# Designing a minibinder for a Streptomyces I36 peptidase inhibitor

This site on a peptidase inhibitor family I36 protein from Streptomyces mixes nonpolar and polar chemistry. Leucine, tryptophan and tyrosine side chains offer surface to bury, but they lie among hydroxyls and loop backbone groups that need hydrogen-bond partners once water is displaced. A binder has to cover the first set without stranding the second.

Target sequence: MNIAQRIGTLTAVTLAAVAGTVTFASSANAEGTWQCSHWYEGTACARTVSGGYDVSWYKQPEADGGGAHLTEFWLECLNGYRYNSAGAFWISPYETRTYVFSIGSRGSCRAKVVDYTTSKTFYSSYAG

Starting binder sequence: DWLAELFAPFPRSRRRIVRAIRRMLREQGLGGKRRRWRRRYRAARRAGDAAAMEQLRNEILVQALRFNPEAMRALQ

This is the structural model for those sequences.
């Protein structure tokens, strides 16, 4: 008779997952202000939000007038973590695009804006 | 041809885009990726899923631009 075997199978899965993740000190970020860096090609910003990090890119036209660029967000954190977004998007001159990395708190992180059209990369200031 | 249909929204650059993609697929030996992309195209077309079509176009373009940025600069 192994009552312990039946108990161990069900109780470990249910209790550990719920209690351990919810009760630890706020893994959520405090909502922060936008931390921006300005480039000739645009403005990259990042801020903390409760679920992770909000990032943005405001596109300026190129010196030659410019068109829509195929662009992607990544997030880079000082703790060594790096995350890509859900995929590339087209952004037109004077358009602002945003994305939320729903990864919880990872300390100080910045937006990385990869412009595939020009093979250039831009960064925000660190947030968090 | 599914690539030409996929890139129909780029009428001025469609030939150049499709040529660059076919060259990449040939030179990089990406037959498996080509088949998977075609299946995704057919599923998205069947479902009328414009968002899935756009995602697929952008994914393929990212690969093509990483392979040969100069051939694709007309998209600027």
């Amino acid at each position: 008779m192994n009552i312990a075997q039946r108990i161990g199978t069900l109780t470990a899965v249910t209790l550990a997952a719920v209690a351990g993740t919810v009760t630890f000190a706020s893994s959520a970020n405090a909502e922060g202000t936008w931390q921006c860096s300005h480039w000739y090609e645009g403005t990259a910003c990042a801020r903390t939000v409760s679920g992770g990090y909000d990032v943005s890119w405001y596109k300026q036209p190129e010196a030659d007038g410019g068109g829509a660029h195929l662009t992607e967000f990544w997030l880079e954190c000082l703790n060594g973590y790096r995350y890509n977004s859900a995929g590339a998007f087209w952004i037109s001159p004077y358009e602002t695009r945003t994305y939320v990395f729903s990864i919880g708190s990872r300390g100080s992180c910045r937006a990385k804006v990869v412009d595939y059209t020009t093979s250039k990369t831009f960064y925000s200031s660190y947030a968090g | 041809d599914w690539l030409a249909e996929l890139f129909a929204p780029f009428p001025r650059s469609r030939r150049r885009i499709v040529r660059a993609i076919r060259r990449m697929l040939r030179e990089q030996g990406l037959g498996g990726k080509r088949r998977r992309w075609r299946r995704r195209y057919r599923a998205a077309r069947r479902a009328g899923d414009a968002a899935a079509m756009e995602q697929l176009r952008n994914e393929i373009l990212v690969q093509a631009l990483r392979f040969n940025p100069e051939a694709m600069r007309a998209l600027q």

All structures and binding changes described here are computed predictions, not experimental observations.

The 76-residue binder meets the target mainly through helix 4. Binder N58 rests against target L70 and hydrogen bonds to target W90 and the backbone of A88. Further along, binder V62 touches target L70 and Y116, while binder L65 and R66 also lean on Y116. From a loop, binder F10 reaches target W90. Each variant is made from the baseline, meaning the best design so far, and compared with it.

## L61N and L75M

The L61N/L75M variant is predicted to lose much of its affinity. Binder L61, in helix 4, only grazes target L70 and W90, and binder L75, in helix 5, only grazes W90. Even so, the variant has no reliable bound arrangement. A polar amide may suit this nonpolar patch poorly, although its effect cannot be separated from that of L75M. The starting design remains the baseline.

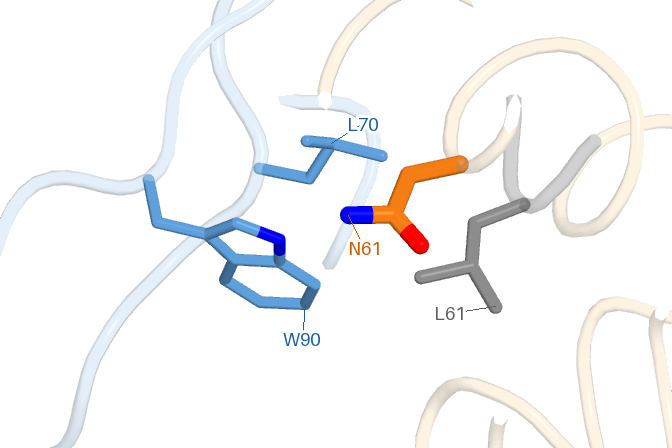
L61N beside target L70 and W90, with the old side chain in gray, the new one in orange and target residues in blue. Each close-up shows one of several predicted models, with close polar atoms joined by dashes; the discussion ignores those that don't recur across predictions.

## N58M and R73L

With N58M and R73L, the binder is likely far looser than the baseline. Methionine cannot reproduce the asparagine's hydrogen bonds to target A88 and W90, and the binder's placement becomes uncertain. Binder R73, in helix 5, has no stable target contact at this stage, which makes position 58 the likelier cause. Neither mutation is kept.

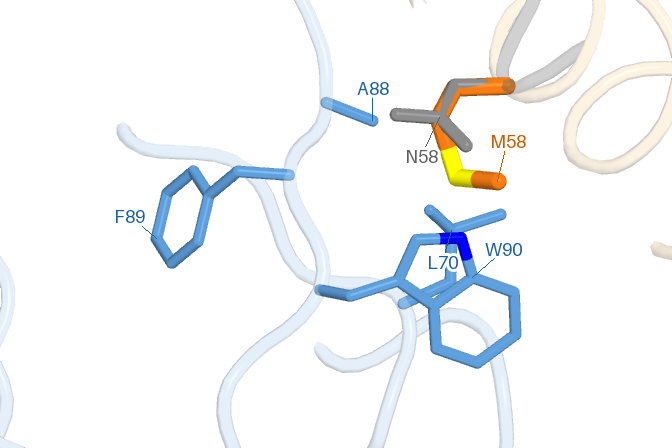
N58M overlaid on the baseline pose, near target L70, A88, F89 and W90.

## V62F and R66Y

For the V62F/R66Y variant, binding probably deteriorates. Both helix 4 residues originally contact target Y116, and the valine also meets L70. Aromatic rings could in principle stack with a tyrosine, but here they may crowd it; no dependable complex emerges to confirm this. The baseline stands.

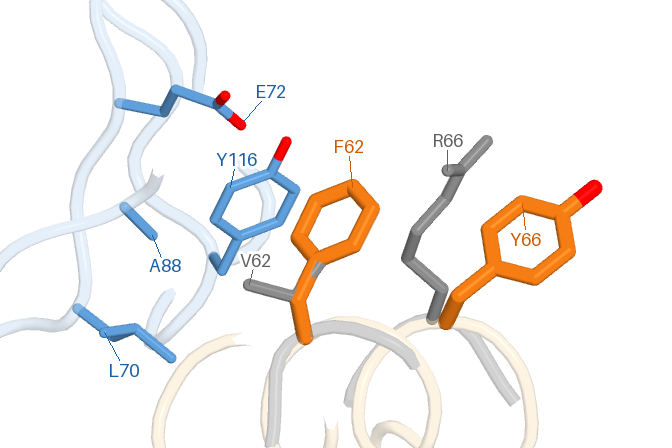
V62F and R66Y overlaid on the baseline pose, near target L70, E72, A88 and Y116.

## N58S and R73L

Consider N58S with R73L. The pair is predicted to hurt binding severely, and leaves no well-defined complex. Serine can form hydrogen bonds, but may be too short to bridge target A88 and W90 as asparagine does. Because R73L is present again, a cost from that mutation remains possible. Both are dropped.

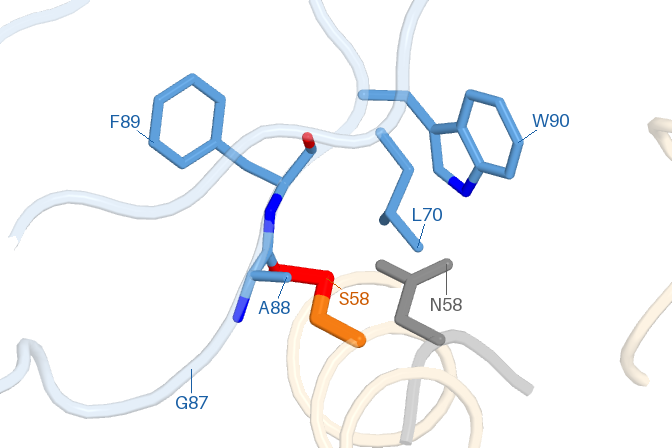
N58S among target L70, G87, A88, F89 and W90.

## N58E and Q76R

The N58E/Q76R variant suffers a large loss of predicted affinity and is set aside. Glutamate is longer than asparagine, charged, and unable to donate a hydrogen bond to the target A88 backbone, any of which could matter. Binder Q76, in the terminal loop, originally just brushes target T117. Neither new side chain can be placed with confidence.

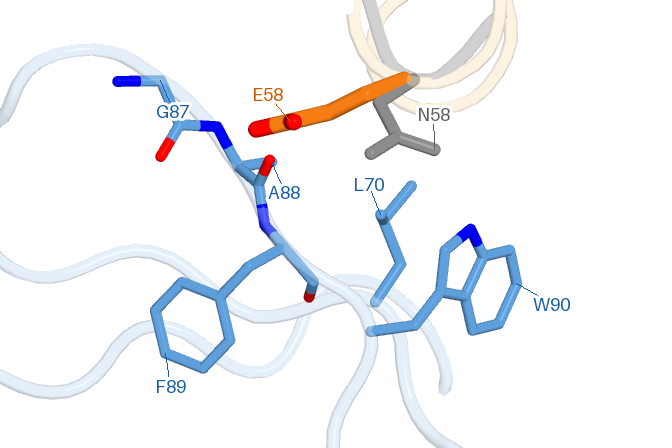
N58E overlaid on the baseline pose, near target L70, A88 and W90.

## Q55L and Q76M

With Q55L and Q76M, the binder is likely tighter than the baseline. In helix 4, Q55 skims target A86, whereas leucine extends this light contact along G87 and A88. At the binder's end, methionine exchanges a glancing contact with target T117 for a firm one with W90, whose flat ring suits a flexible, nonpolar side chain.

Elsewhere, binder N58 settles against target A88, and binder R73 now lies against target T117 and hydrogen bonds to its backbone. Better coverage of W90 is a plausible explanation, but neither mutation is tested alone. Both enter the baseline.

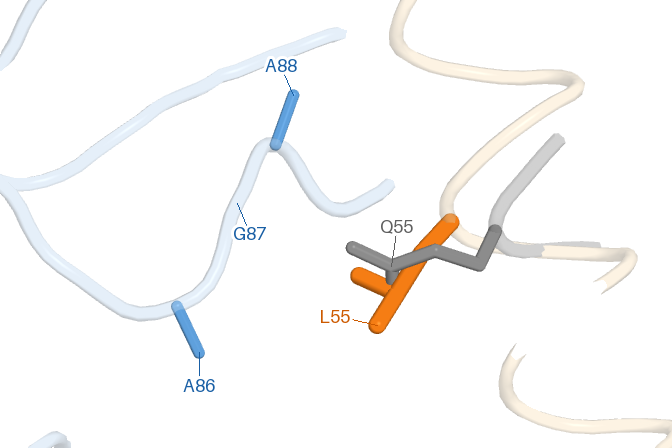
Q55L beside target A86, G87 and A88.

## N58Y and L65F

For the N58Y/L65F variant, binding probably deteriorates sharply. Tyrosine puts a large ring where a compact amide fits among target L70, A88 and W90, which may cost both fit and hydrogen bonding. L65F simultaneously alters a contact with target Y116. The resulting complex is too uncertain to interpret, and the baseline is unchanged.

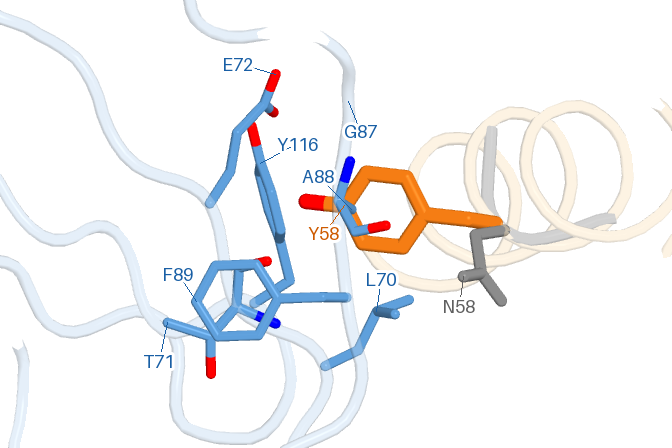
N58Y overlaid on the baseline pose, with target residues including L70, A88, F89 and Y116.

## N58D and R66A

Take N58D with R66A. These are expected to hurt binding badly, and no clear binding mode remains. Aspartate has nearly the shape of asparagine but lacks its side-chain donor, so it may face the target A88 carbonyl with a negative charge. This suggests that shape alone is insufficient, although R66A also removes what is now a faint contact with target Y116. Neither is retained.

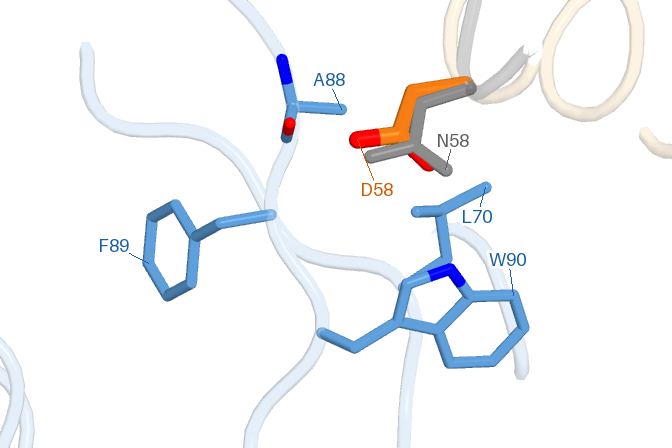
N58D overlaid on the baseline pose, near target L70, A88, F89 and W90.

## N58F and V62L

The N58F/V62L variant is computed to lose a great deal of affinity. Phenylalanine offers no replacement for the hydrogen bonds to target A88 and W90, and leucine adds bulk where valine meets target L70 and Y116. Enlarging neighbors on the same helical face may keep helix 4 from seating, though the variant gives no trustworthy structure. It is discarded.

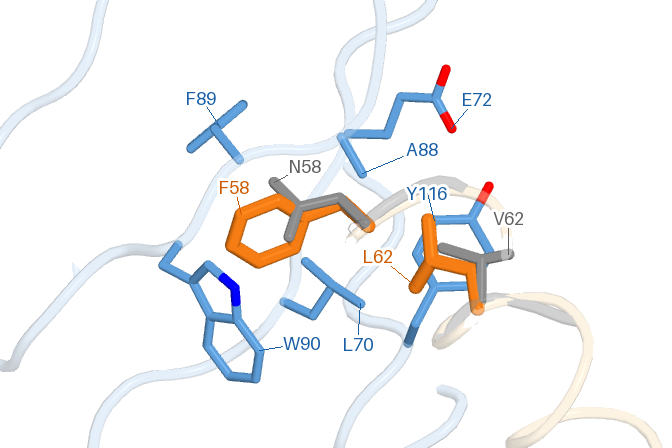
N58F and V62L overlaid on the baseline pose, near target L70, A88, W90 and Y116.

## L55K and L61H

With L55K and L61H, the binder is likely much looser than the baseline. Lysine trades the leucine's light loop contacts for a hydrogen bond to the target A86 backbone, and histidine presses more closely on target L70 and W90 than L61 does. Binder M76 also gains packing against target T117, while binder R73 loses it.

These contacts do not explain so large a loss. One possibility is that removing water from the new polar groups costs more than their interactions repay. Both leucines stay.

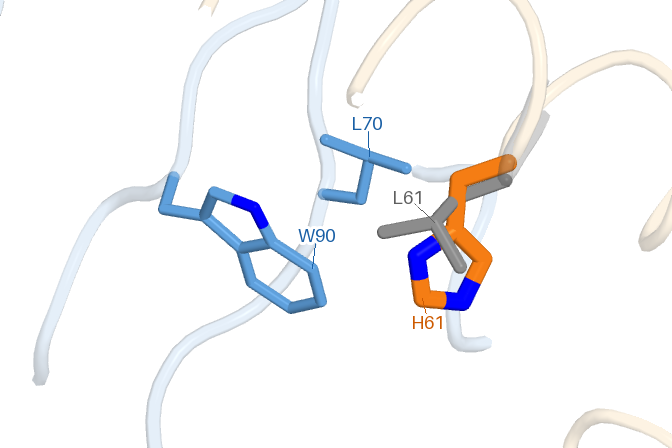
L61H beside target L70 and W90.

## R66Y and R73M

For the R66Y/R73M variant, binding probably weakens greatly. In the baseline, binder R73 hydrogen bonds to target S119 and the T117 backbone, a role methionine cannot fill. R66Y replaces a residue that only skims target Y116. Losing the polar attachment may be why the binder finds no settled position, but either mutation could contribute. Both arginines stay.

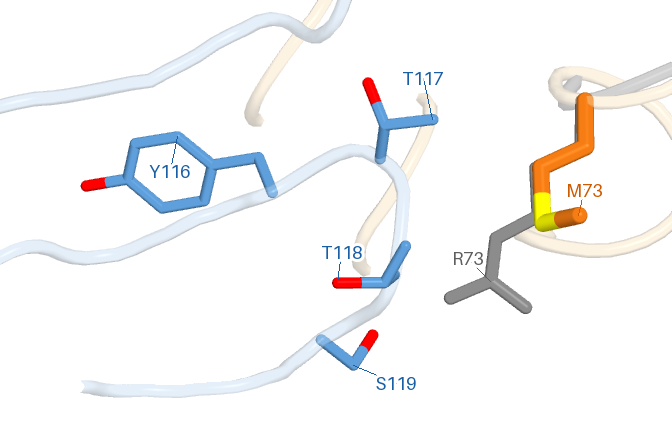
R73M overlaid on the baseline pose, near target Y116, T117, T118 and S119.

## A50R and V62I

Consider A50R with V62I. The pair is predicted to hurt binding and is not adopted. Position 50, in helix 4, makes no lasting target contact with either side chain. Isoleucine preserves the valine's contacts with target L70 and Y116, but binder N58 loses its packing against target A88, and binder R73 loses its hydrogen bond to target S119. The extra carbon may shift the binder enough to disturb these other contacts.

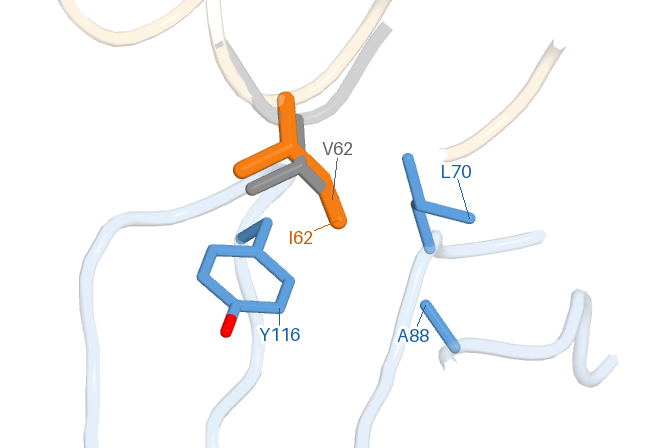
V62I beside target L70, A88 and Y116.

## F10M and R73Y

The F10M/R73Y variant loses predicted affinity. Tyrosine retains the arginine's interactions with target T117 and S119, while methionine gives up the by now marginal contact between binder F10 and target W90. So small a change in contacts does not clearly account for the result. The baseline holds.

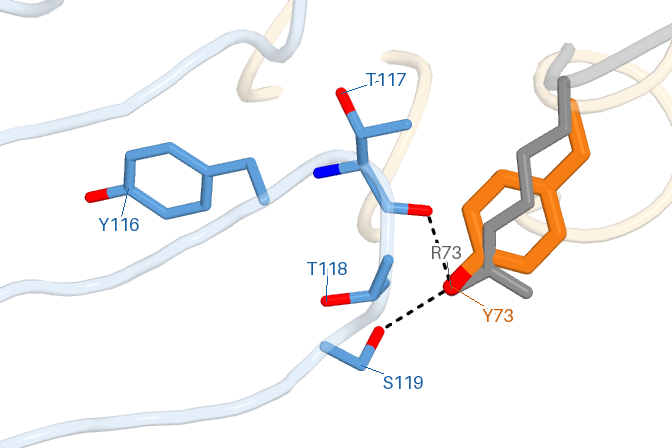
R73Y beside target Y116, T117, T118 and S119.

## L65Y and A74L

With L65Y and A74L, the binder is likely far tighter than the baseline. Binder L65 reaches only target Y116, whereas tyrosine spans L70, Y116 and T117. A broad ring with a polar tip seems well suited to this boundary between nonpolar side chains and a hydroxyl-rich loop. The gain comes even though binder R73 loses its packing against T117.

Position 74, in helix 5, has no persistent target contact before or after. The contacts therefore point to Y65, although an indirect contribution from L74 is not excluded. Both mutations are carried forward.

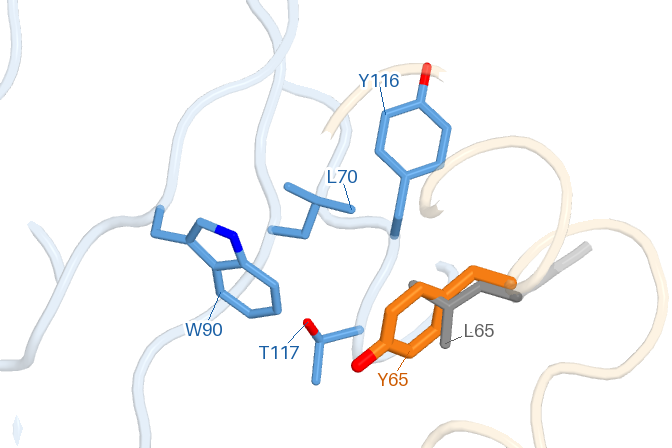
L65Y among target L70, W90, Y116 and T117.

## N58R and R66V

For the N58R/R66V variant, binding probably falls steeply. Arginine has hydrogen-bond donors, but is presumably too long to present them where asparagine meets target A88. Valine, meanwhile, shortens a side chain that in this baseline again rests on target Y116. No convincing complex results, and both mutations are rejected.

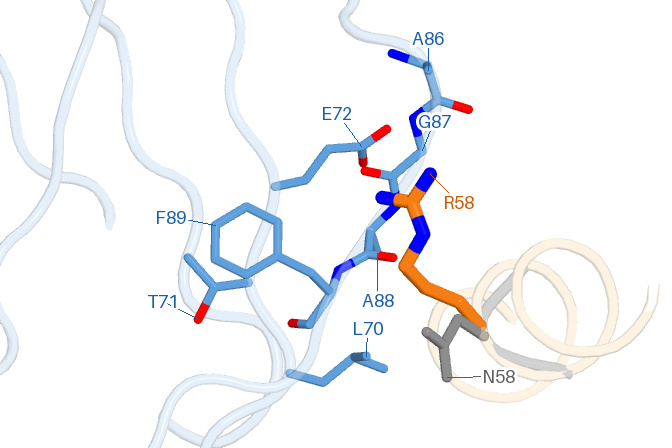
N58R overlaid on the baseline pose, with target residues including L70, E72, A88 and F89.

## V62I and M76Q

Take V62I with M76Q. Together they are expected to hurt binding greatly, leaving the binder's position unresolved. Returning to glutamine makes the partner of target W90 more polar, while isoleucine enlarges the residue against target L70 and Y116. The loss fits a useful role for M76, but V62I also appears in an earlier weakened variant. The baseline is retained.

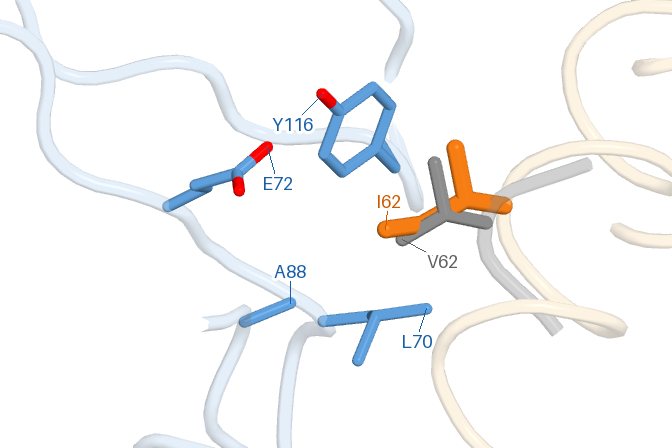
V62I among target L70, E72, A88 and Y116.

## V62I and Y65H

The V62I/Y65H variant is predicted to lose much of its affinity. Histidine is smaller and more polar than tyrosine, and may fail to span target L70, Y116 and T117. Without a reliable bound structure, its effect cannot be disentangled from possible crowding by the neighboring isoleucine. Neither mutation is kept.

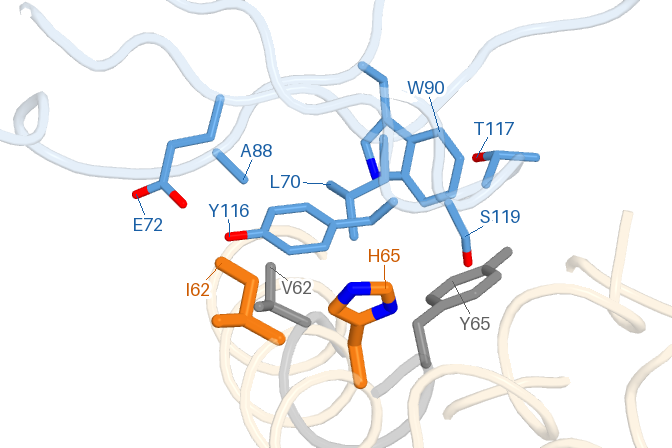
Y65H and V62I with target residues including L70, W90, Y116 and T117.

## The design with Q55L, L65Y, A74L and Q76M

The best design overall carries these four mutations. It is predicted to bind far better than the starting design, and its interface is modelled with confidence.

Final binder sequence: DWLAELFAPFPRSRRRIVRAIRRMLREQGLGGKRRRWRRRYRAARRAGDAAAMELLRNEILVQAYRFNPEAMRLLM

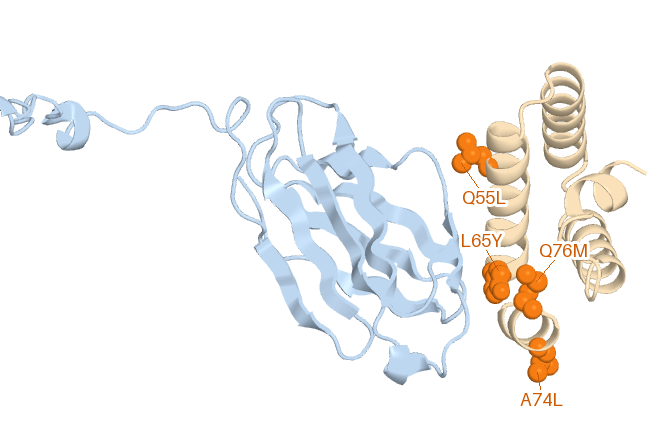
The whole final complex, with the target in pale blue, the binder in pale orange and side chains that differ from the start as orange spheres.

## What this target wants from a binder

The predictions favor a compact polar anchor surrounded by closely fitted nonpolar contacts. The anchor is binder N58, which lies against target L70 and A88 and hydrogen bonds to W90 and the A88 backbone. Every variant replacing it fares far worse, suggesting a need for both the size and the donor-acceptor chemistry of asparagine.

Around it, the favored binder residues are leucine at 61 against target W90, a small valine at 62 against L70 and Y116, tyrosine at 65 across L70, Y116 and T117, and arginine at 66 alongside Y116. Leucine is favored at the more peripheral position 55. Beyond helix 4, binder M76 adds nonpolar cover for target W90, while binder R73 lies against target T118 and hydrogen bonds to S119 and the backbones of T117 and T118.

The predictions argue against replacing N58, enlarging V62, putting polar residues at 61, or giving up Y65, R73 or M76. Because every variant changes two positions, these preferences are inferences from paired mutations and their modelled contacts.